Q: The target is a DUF3168 domain-containing protein from Delftia: MAQHMQQQILAAWRVDLVLAATLAGDSVRVEGRNAYPVSALPAIDISAADEGIEPLSGGRGGLATLHREFLVDVTSIATGEQAREQAMELHAQIEERMGPAAGGVLHGLLIAPPRLRGIRGQWDDAATQPIYIVRGMWLCRYLTAEGAPRGPASHP

The starting binder is this nanobody: EVQLVESGGGLVQPGGSLTLSCAASGSSISNFLLAWYRQAPGKKRELVAGINIGGSTGYMDSVKGRFTISRDNAKNSVYLQMNSLRAEDTAVYYCTAEVYSGGSGGRDAYWGQGTLVTVSS

The two are predicted to dock like this:
Amino acid sequence: MAQHMQQQILAAWRVDLVLAATLAGDSVRVEGRNAYPVSALPAIDISAADEGIEPLSGGRGGLATLHREFLVDVTSIATGEQAREQAMELHAQIEERMGPAAGGVLHGLLIAPPRLRGIRGQWDDAATQPIYIVRGMWLCRYLTAEGAPRGPASHP
Amino acid sequence: EVQLVESGGGLVQPGGSLTLSCAASGSSISNFLLAWYRQAPGKKRELVAGINIGGSTGYMDSVKGRFTISRDNAKNSVYLQMNSLRAEDTAVYYCTAEVYSGGSGGRDAYWGQGTLVTVSS
């Protein structure tokens, strides 16, 4: 049985970003529990944030089609003397590859290309090494039938 | 649990073509993101192509236009059509069915044992 559409979207984000061959290479993970070891930087972490849900009219048996606005945090992480510059460059590569003109395995799960809604950069104050992070917040819009979160739905 | 078995590898000249197949058993692949990876001697394993449950595909830049990933859910199989092969495509090719579990920090996937593709004059 398929996983929840959120998990499928996160998996697709990872595949597309590895294929993009960014500064992170294959150091791209979904919802990591621990800090990356310094040897794996620069790297990307992909995680679920909030999801807003709006029912649309129509649907079989009176059930709605759910329009889901899923926010995904795509975080660029770098260390060293040029940590901020590298993290910003990595974010720029993500923006170029995941923007509206790009294709890939993610876009087929969404009703529109993902859209960048904001970024926030900061030094990681808890780190013992100089680590800079850039968190990109991406809106991923998709449809499901009410009660059926494991597969996409069509527009009503 | 899914078992994956690749086939179709072999020796081919530059400019030639091969089709790799990956037969799955134990579970249906219809609900997995499927991918092909390769590992050349002395290099890191790299993701080559992926295909989602709806059939949308992605490719690494160096194989775009030459390789085509496809799936046949009825045959429980995934394929990689490789055209215009080059020496740099020489590698062991693996198919995968991607599974994400929360908090792993790494890739979770079912992997095949691999099939060797050698591109040589």

A: Every structure and effect described here comes from computational prediction, and none from measurement.

Q: Say we engineer glycine 102 to alanine into the binder's CDR3. Is that a predicted gain, a loss, or no real change in binding?

A: A predicted gain. Gly102 has no steady contact with the target, while alanine brushes target Val30, Glu31 and Arg33. Those contacts are light, so the methyl group may also help by restraining a flexible loop. The mutation joins the parent sequence, the best design so far.

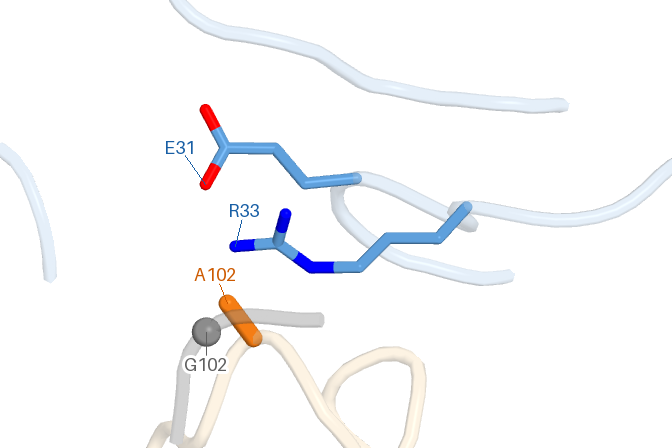
Glycine 102 to alanine, with the old residue gray, the new side chain orange, and target Glu31 and Arg33 blue. Here and below, any dashes link polar atoms that lie close in one sampled model; the text counts only contacts that most of the models share.

Q: Up, down, or flat: how does asparagine 52 to alanine, with alanine 102 to valine, affect predicted binding?

A: Flat. In CDR2, Ala52 still rests against target Val105 and Leu109 but loses the hydrogen bond to the Val105 backbone. Binder Ser56 now bonds to that backbone and Val102 meets target Arg33, which may compensate. Neither mutation is kept.

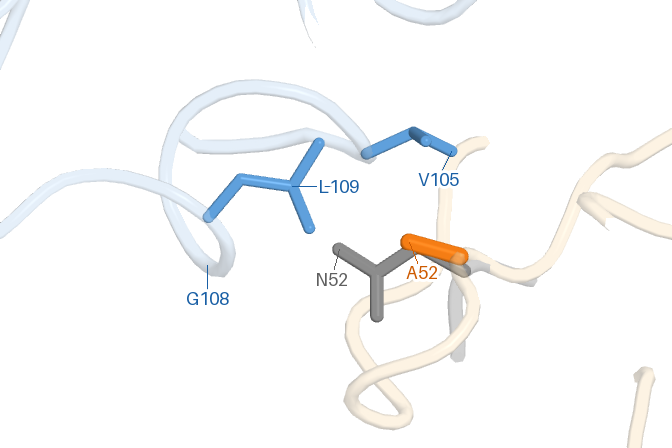
Asparagine 52 to alanine, beside target Val105, Gly108 and Leu109.

Q: In the model, does leucine 33 to aspartate tighten or loosen the complex?

A: It loosens it greatly. Leu33, in CDR1, lies against target Ala12 and Val15, and with aspartate the binder cannot be placed reliably. Burying a charge against this nonpolar helix surface is probably too costly. Leucine stays.

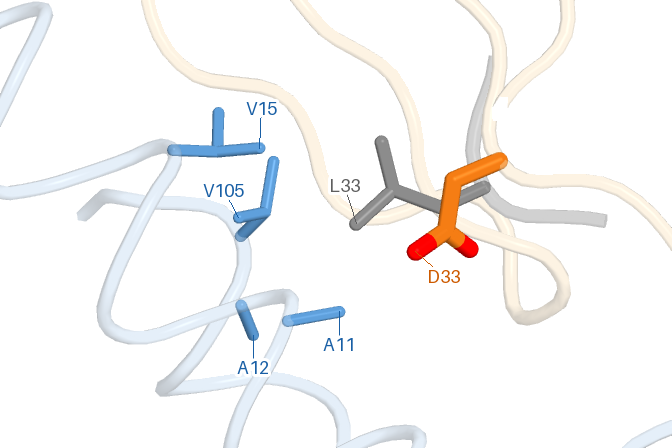
Leucine 33 to aspartate, with target Ala11, Ala12, Val15 and Val105.

Q: In which direction does isoleucine 53 to phenylalanine push predicted binding?

A: Downward. Ile53, in CDR2, contacts target Leu109, and the ring reaches target Met5 and Pro152 as well. The added contacts do not explain the loss, and the parent sequence stands.

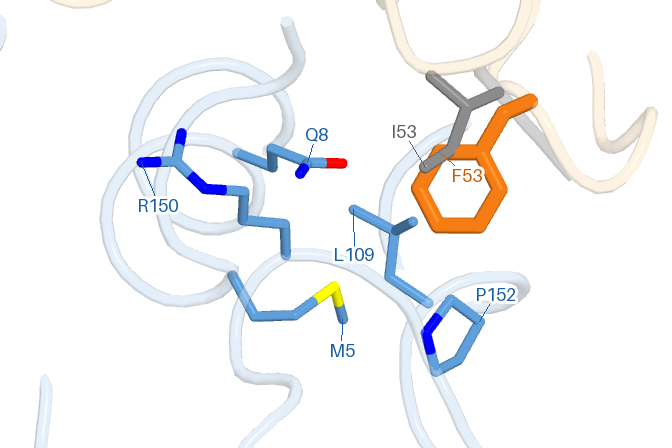
Isoleucine 53 to phenylalanine, near target Met5, Leu109 and Pro152.

Q: Does tyrosine 100 to tryptophan leave predicted binding intact?

A: No, it impairs it. Tyr100, in CDR3, fits against target Gln7 and Val30 and hydrogen-bonds to Glu31. Tryptophan retains only the backbone bond to target Gln3, suggesting that the larger ring suits this site poorly. Tyrosine stays.

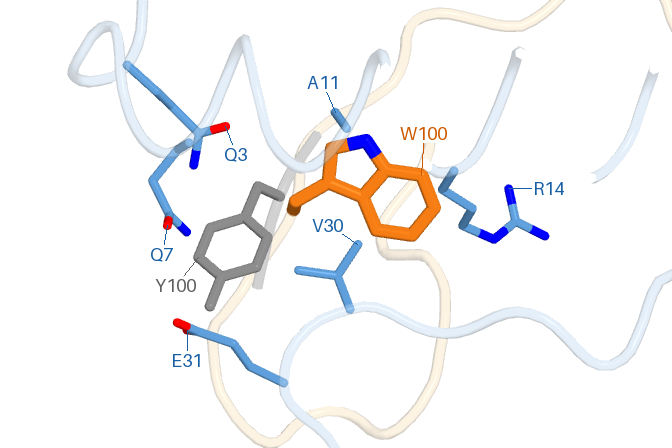
Tyrosine 100 to tryptophan, with target Gln3, Gln7, Val30 and Glu31.

Q: Say we combine glycine 58 to isoleucine with glycine 106 to tyrosine. Gain, loss, or no real change?

A: A large predicted loss, with no dependable binding pose. In the parent sequence, Gly58 of CDR2 grazes target Leu19, Gly104 and Val105, and the Gly106 backbone in CDR3 bonds to target Arg14. Either site may lack room for a bulky side chain, but this round cannot separate them. Both glycines remain.

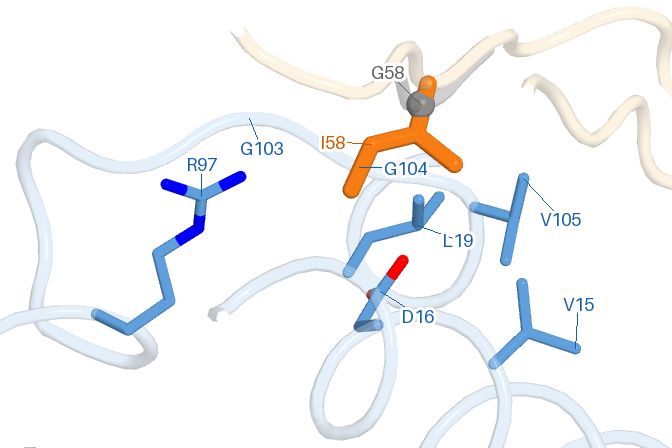
Glycine 58 to isoleucine, near target Leu19, Gly104 and Val105.

Q: Do leucine 33 to methionine and tyrosine 100 to arginine together tighten or loosen the modelled complex?

A: They loosen it greatly, and the binder docks differently. Met33 only skims target Leu19, having left Ala12 and Val15, while Arg100 trades the tyrosine's contacts for a salt bridge with target Glu96. That ion pair seems a poor replacement for the original fit, and both mutations are dropped.

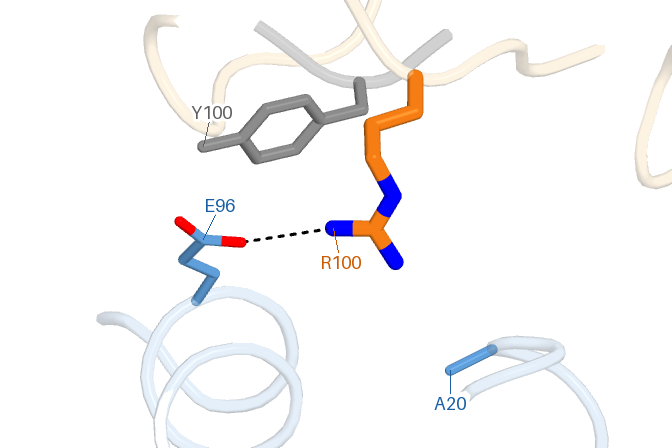
Tyrosine 100 to arginine, with the old binder overlaid on the new pose near target Ala20 and Glu96.

Q: Which way does arginine 107 to glutamate push predicted binding?

A: Upward. Arg107, in CDR3, holds a positive charge close to target Arg14. Glutamate makes no lasting contact, so the benefit probably comes from removing repulsion. Binder Thr57 also gains a backbone bond with target Gly104, and Tyr100 adds packing against target Leu10 and Glu31. Glu107 is carried forward.

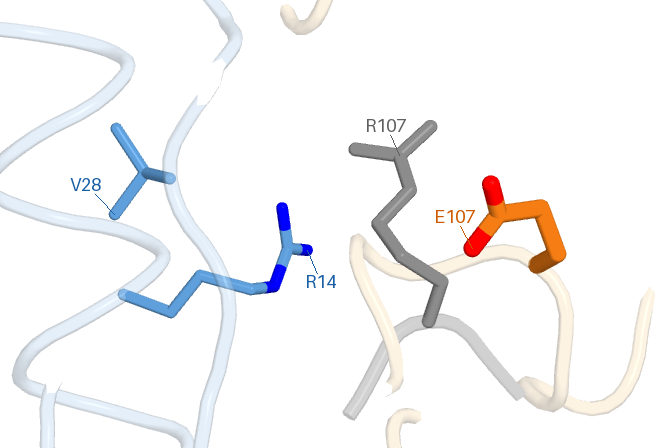
Arginine 107 to glutamate, beside target Arg14 and Val28.

Q: Does glycine 105 to tyrosine, with glycine 106 to glutamate, leave binding intact?

A: No, predicted binding suffers badly. In CDR3, Tyr105 lies against target Val28, Arg29 and Tyr36 but gives up the backbone bond to target Arg14. Glu106 loses the glycine's faint contact with that arginine. The loop may no longer adopt its preferred shape, though either mutation could be responsible. Neither is kept.

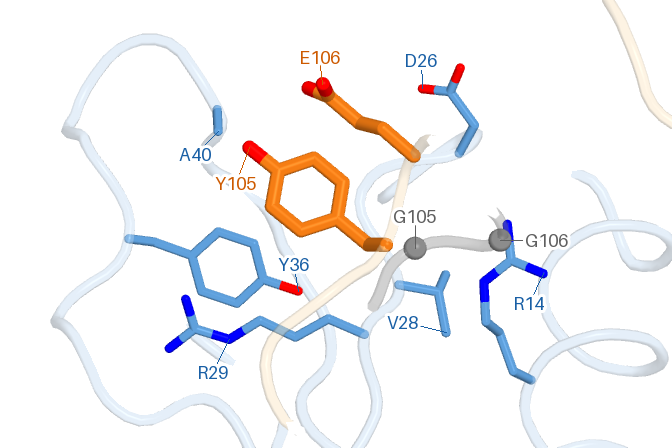
Glycine 105 to tyrosine and glycine 106 to glutamate, with target Arg14, Val28, Arg29 and Tyr36.

Q: Say we put isoleucine 53 to phenylalanine into the parent sequence now that it carries Glu107. Gain, loss, or no real change?

A: A predicted loss again. Here Ile53 sits against target Leu109 and Pro152, whereas phenylalanine merely grazes target Gln8, and binder Thr57 loses its backbone bond. The smaller, branched side chain appears to fit better in both backgrounds, and it stays.

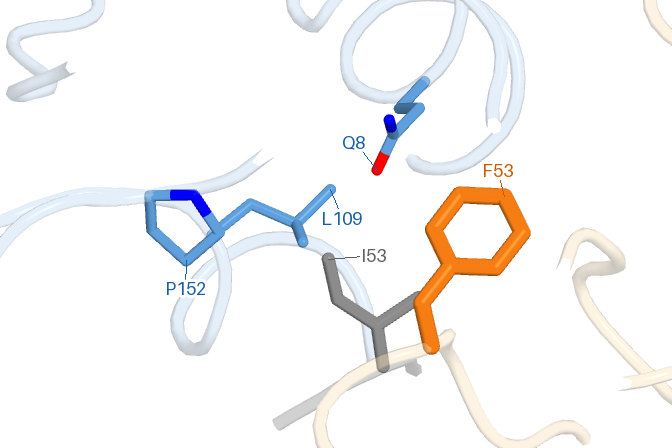
Isoleucine 53 to phenylalanine, with target Gln8, Leu109 and Pro152.

Q: Up, down, or flat for glycine 58 to isoleucine plus glycine 103 to alanine?

A: Far down in the prediction. Ile58 presses against target Asp16, Leu19, Gly104 and Val105, but Ala103 loses the glycine's backbone bonds with target Val30 and Glu31. Binder Ser104 also lets go of Val30, although binder Gly105 gains a bond there. Disturbed backbone pairing is a plausible cause, yet Ile58 appears in both this and an earlier large loss and may contribute. Both are discarded.

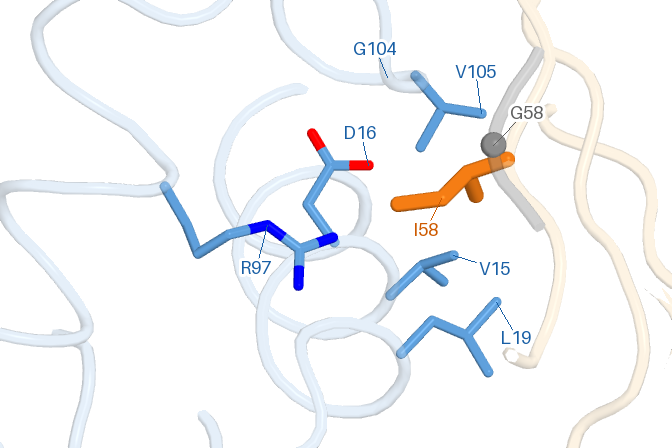
Glycine 58 to isoleucine, beside target Asp16, Leu19, Gly104 and Val105.

Q: In the model, does asparagine 52 to threonine, with alanine 102 to valine, tighten or loosen the complex?

A: It loosens it greatly. Thr52 keeps its packing but loses the bond to the target Val105 backbone, and Val102 only brushes target Gln7 and Arg33. Target Arg14 loses both its salt bridge with binder Glu98 and its hydrogen bond with binder Tyr37. Since Val102 is tolerated alongside Ala52, suspicion falls on threonine or the combination. The parent sequence is unchanged.

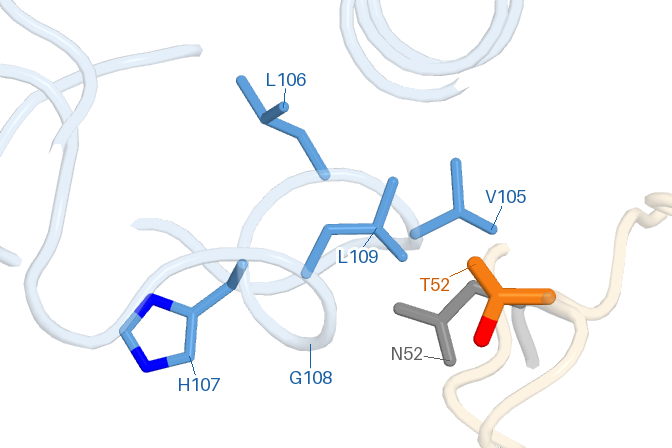
Asparagine 52 to threonine, with target Val105, Gly108 and Leu109.

Q: In which direction does valine 99 to arginine push predicted binding?

A: Nowhere; it stays about level. At this CDR3 position, arginine turns a glancing contact with target Gln3 into closer packing. However, binder Tyr37 loses its bond to target Arg14, and binder Lys44 its salt bridge with target Asp26. These changes may cancel, and the parent sequence keeps valine.

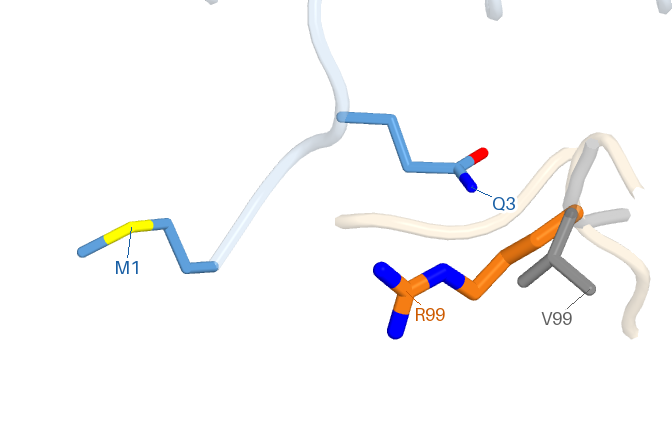
Valine 99 to arginine, near target Met1 and Gln3.

Q: Does asparagine 31 to glutamate, with serine 104 to tyrosine, leave predicted binding intact?

A: No, it impairs it severely. Glu31, in CDR1, keeps contact with target Ala2 and adds packing and a hydrogen bond at Met1. But Tyr104 only skims target Arg33 and Asn34, and the backbone bonds from binder positions 103 and 104 to target Val30 vanish, as does that from 105 to target Arg14. Losing this pairing likely outweighs the new contacts. Neither mutation is kept.

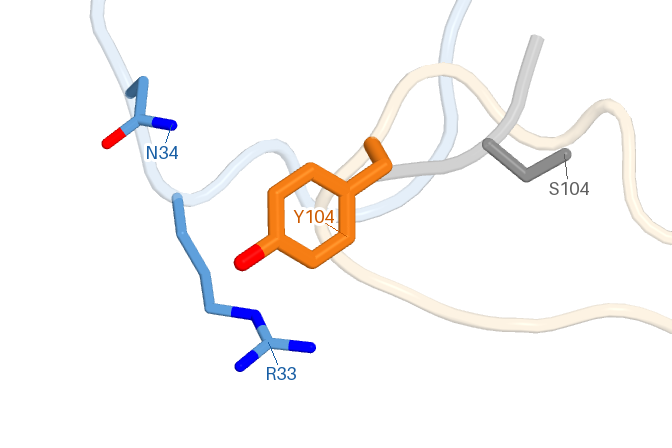
Serine 104 to tyrosine, with the old binder overlaid on the new pose near target Arg33 and Asn34.

Q: Say we engineer in tyrosine 100 to asparagine. Gain, loss, or no real change?

A: A predicted loss. Asparagine keeps the backbone bond to target Gln3 and meets Ala11, but gives up target Gln7, Leu10, Val30 and Glu31. With tryptophan also worse, the site seems to favor tyrosine's particular reach and hydroxyl group. Tyr100 remains.

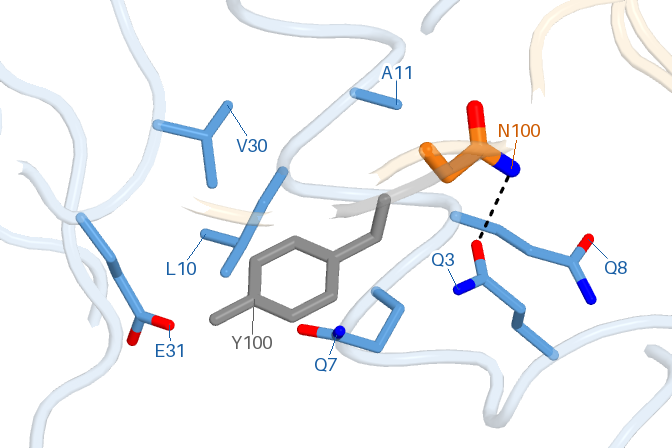
Tyrosine 100 to asparagine, among target Gln3, Gln7, Leu10, Ala11, Val30 and Glu31.

Q: Up, down, or flat: how does valine 99 to arginine, paired with glycine 105 to lysine, affect predicted binding?

A: Up. Lys105 preserves the backbone bond to target Arg14 while laying its long, flexible side chain against target Arg29 and Tyr36. Arg99 rests on target Gln3 and bonds to the Met1 backbone. Arginine alone is about neutral, so the gain probably needs the lysine, by itself or in partnership. Both enter the parent sequence.

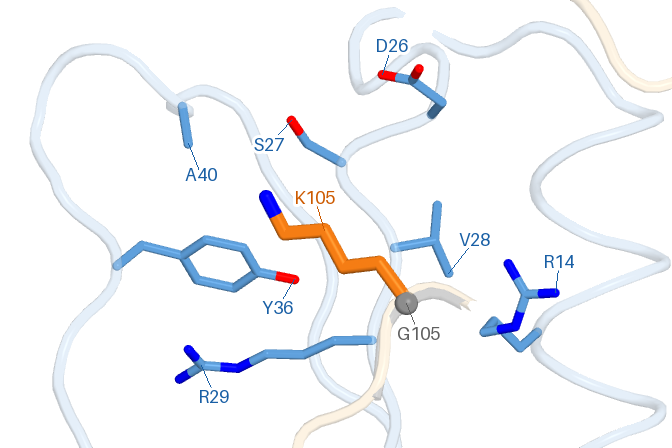
Glycine 105 to lysine, with target Arg14, Arg29 and Tyr36.

Q: Does serine 104 to threonine tighten or loosen the modelled complex?

A: It loosens it. Threonine replaces the backbone bond with target Val30 by glancing contacts, and neighboring Lys105 loses its hold on target Arg14 and Arg29. Branching so near the backbone may distort this part of CDR3. Serine stays.

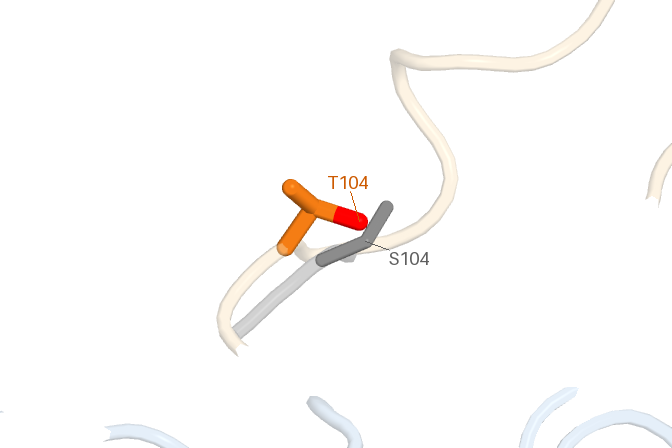
Serine 104 to threonine, with no target residue near enough to draw.

Q: In which direction does arginine 99 to tyrosine push predicted binding?

A: Downward. Tyrosine loses the hydrogen bond to the target Met1 backbone and scarcely reaches Gln3, while binder Leu33 and Ser56 come away from target Val105. A rigid ring probably cannot reach the target's N-terminus as arginine does. Arg99 is retained.

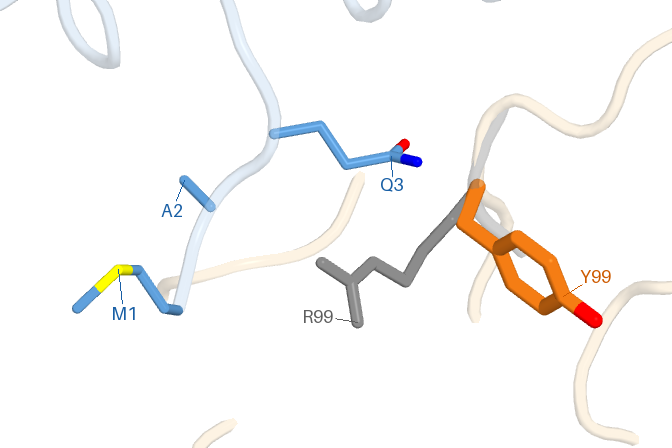
Arginine 99 to tyrosine, beside target Met1, Ala2 and Gln3.

Q: Which design comes out best overall?

A: The one combining valine 99 to arginine, glycine 102 to alanine, glycine 105 to lysine and arginine 107 to glutamate. It is predicted to bind far better than the start, with a confidently modelled interface: EVQLVESGGGLVQPGGSLTLSCAASGSSISNFLLAWYRQAPGKKRELVAGINIGGSTGYMDSVKGRFTISRDNAKNSVYLQMNSLRAEDTAVYYCTAERYSAGSKGEDAYWGQGTLVTVSS

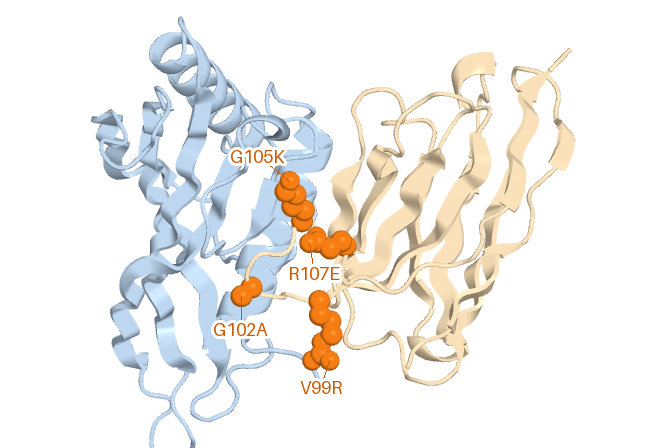
The final complex, with the target pale blue, the binder pale orange and side chains that differ from the start as orange spheres.

Q: What does this target want from a binder?

A: The predictions favor a CDR3 whose backbone pairs with target Val30 and Glu31, using small residues at Gly103 and Ser104 with alanine at 102. Tyr100 supplies aromatic packing and a hydrogen bond, while the long side chains of Arg99 and Lys105 together extend the contact. Near target Arg14, they favor the salt bridge from binder Glu98 and glutamate over arginine at 107.

Elsewhere, nonpolar Leu33 and framework Leu47 cover the target helix from Ala11 to Leu19. Binder Asn52 and Thr57 hydrogen-bond to the target loop at Val105 and Gly104, and isoleucine suits position 53 better than phenylalanine.

The predictions argue against burying an acid at binder position 33, replacing Tyr100, or enlarging Ser104. Replacing the binder's glycines at 58, 103 and 106 also looks risky, although that evidence comes only from paired mutations.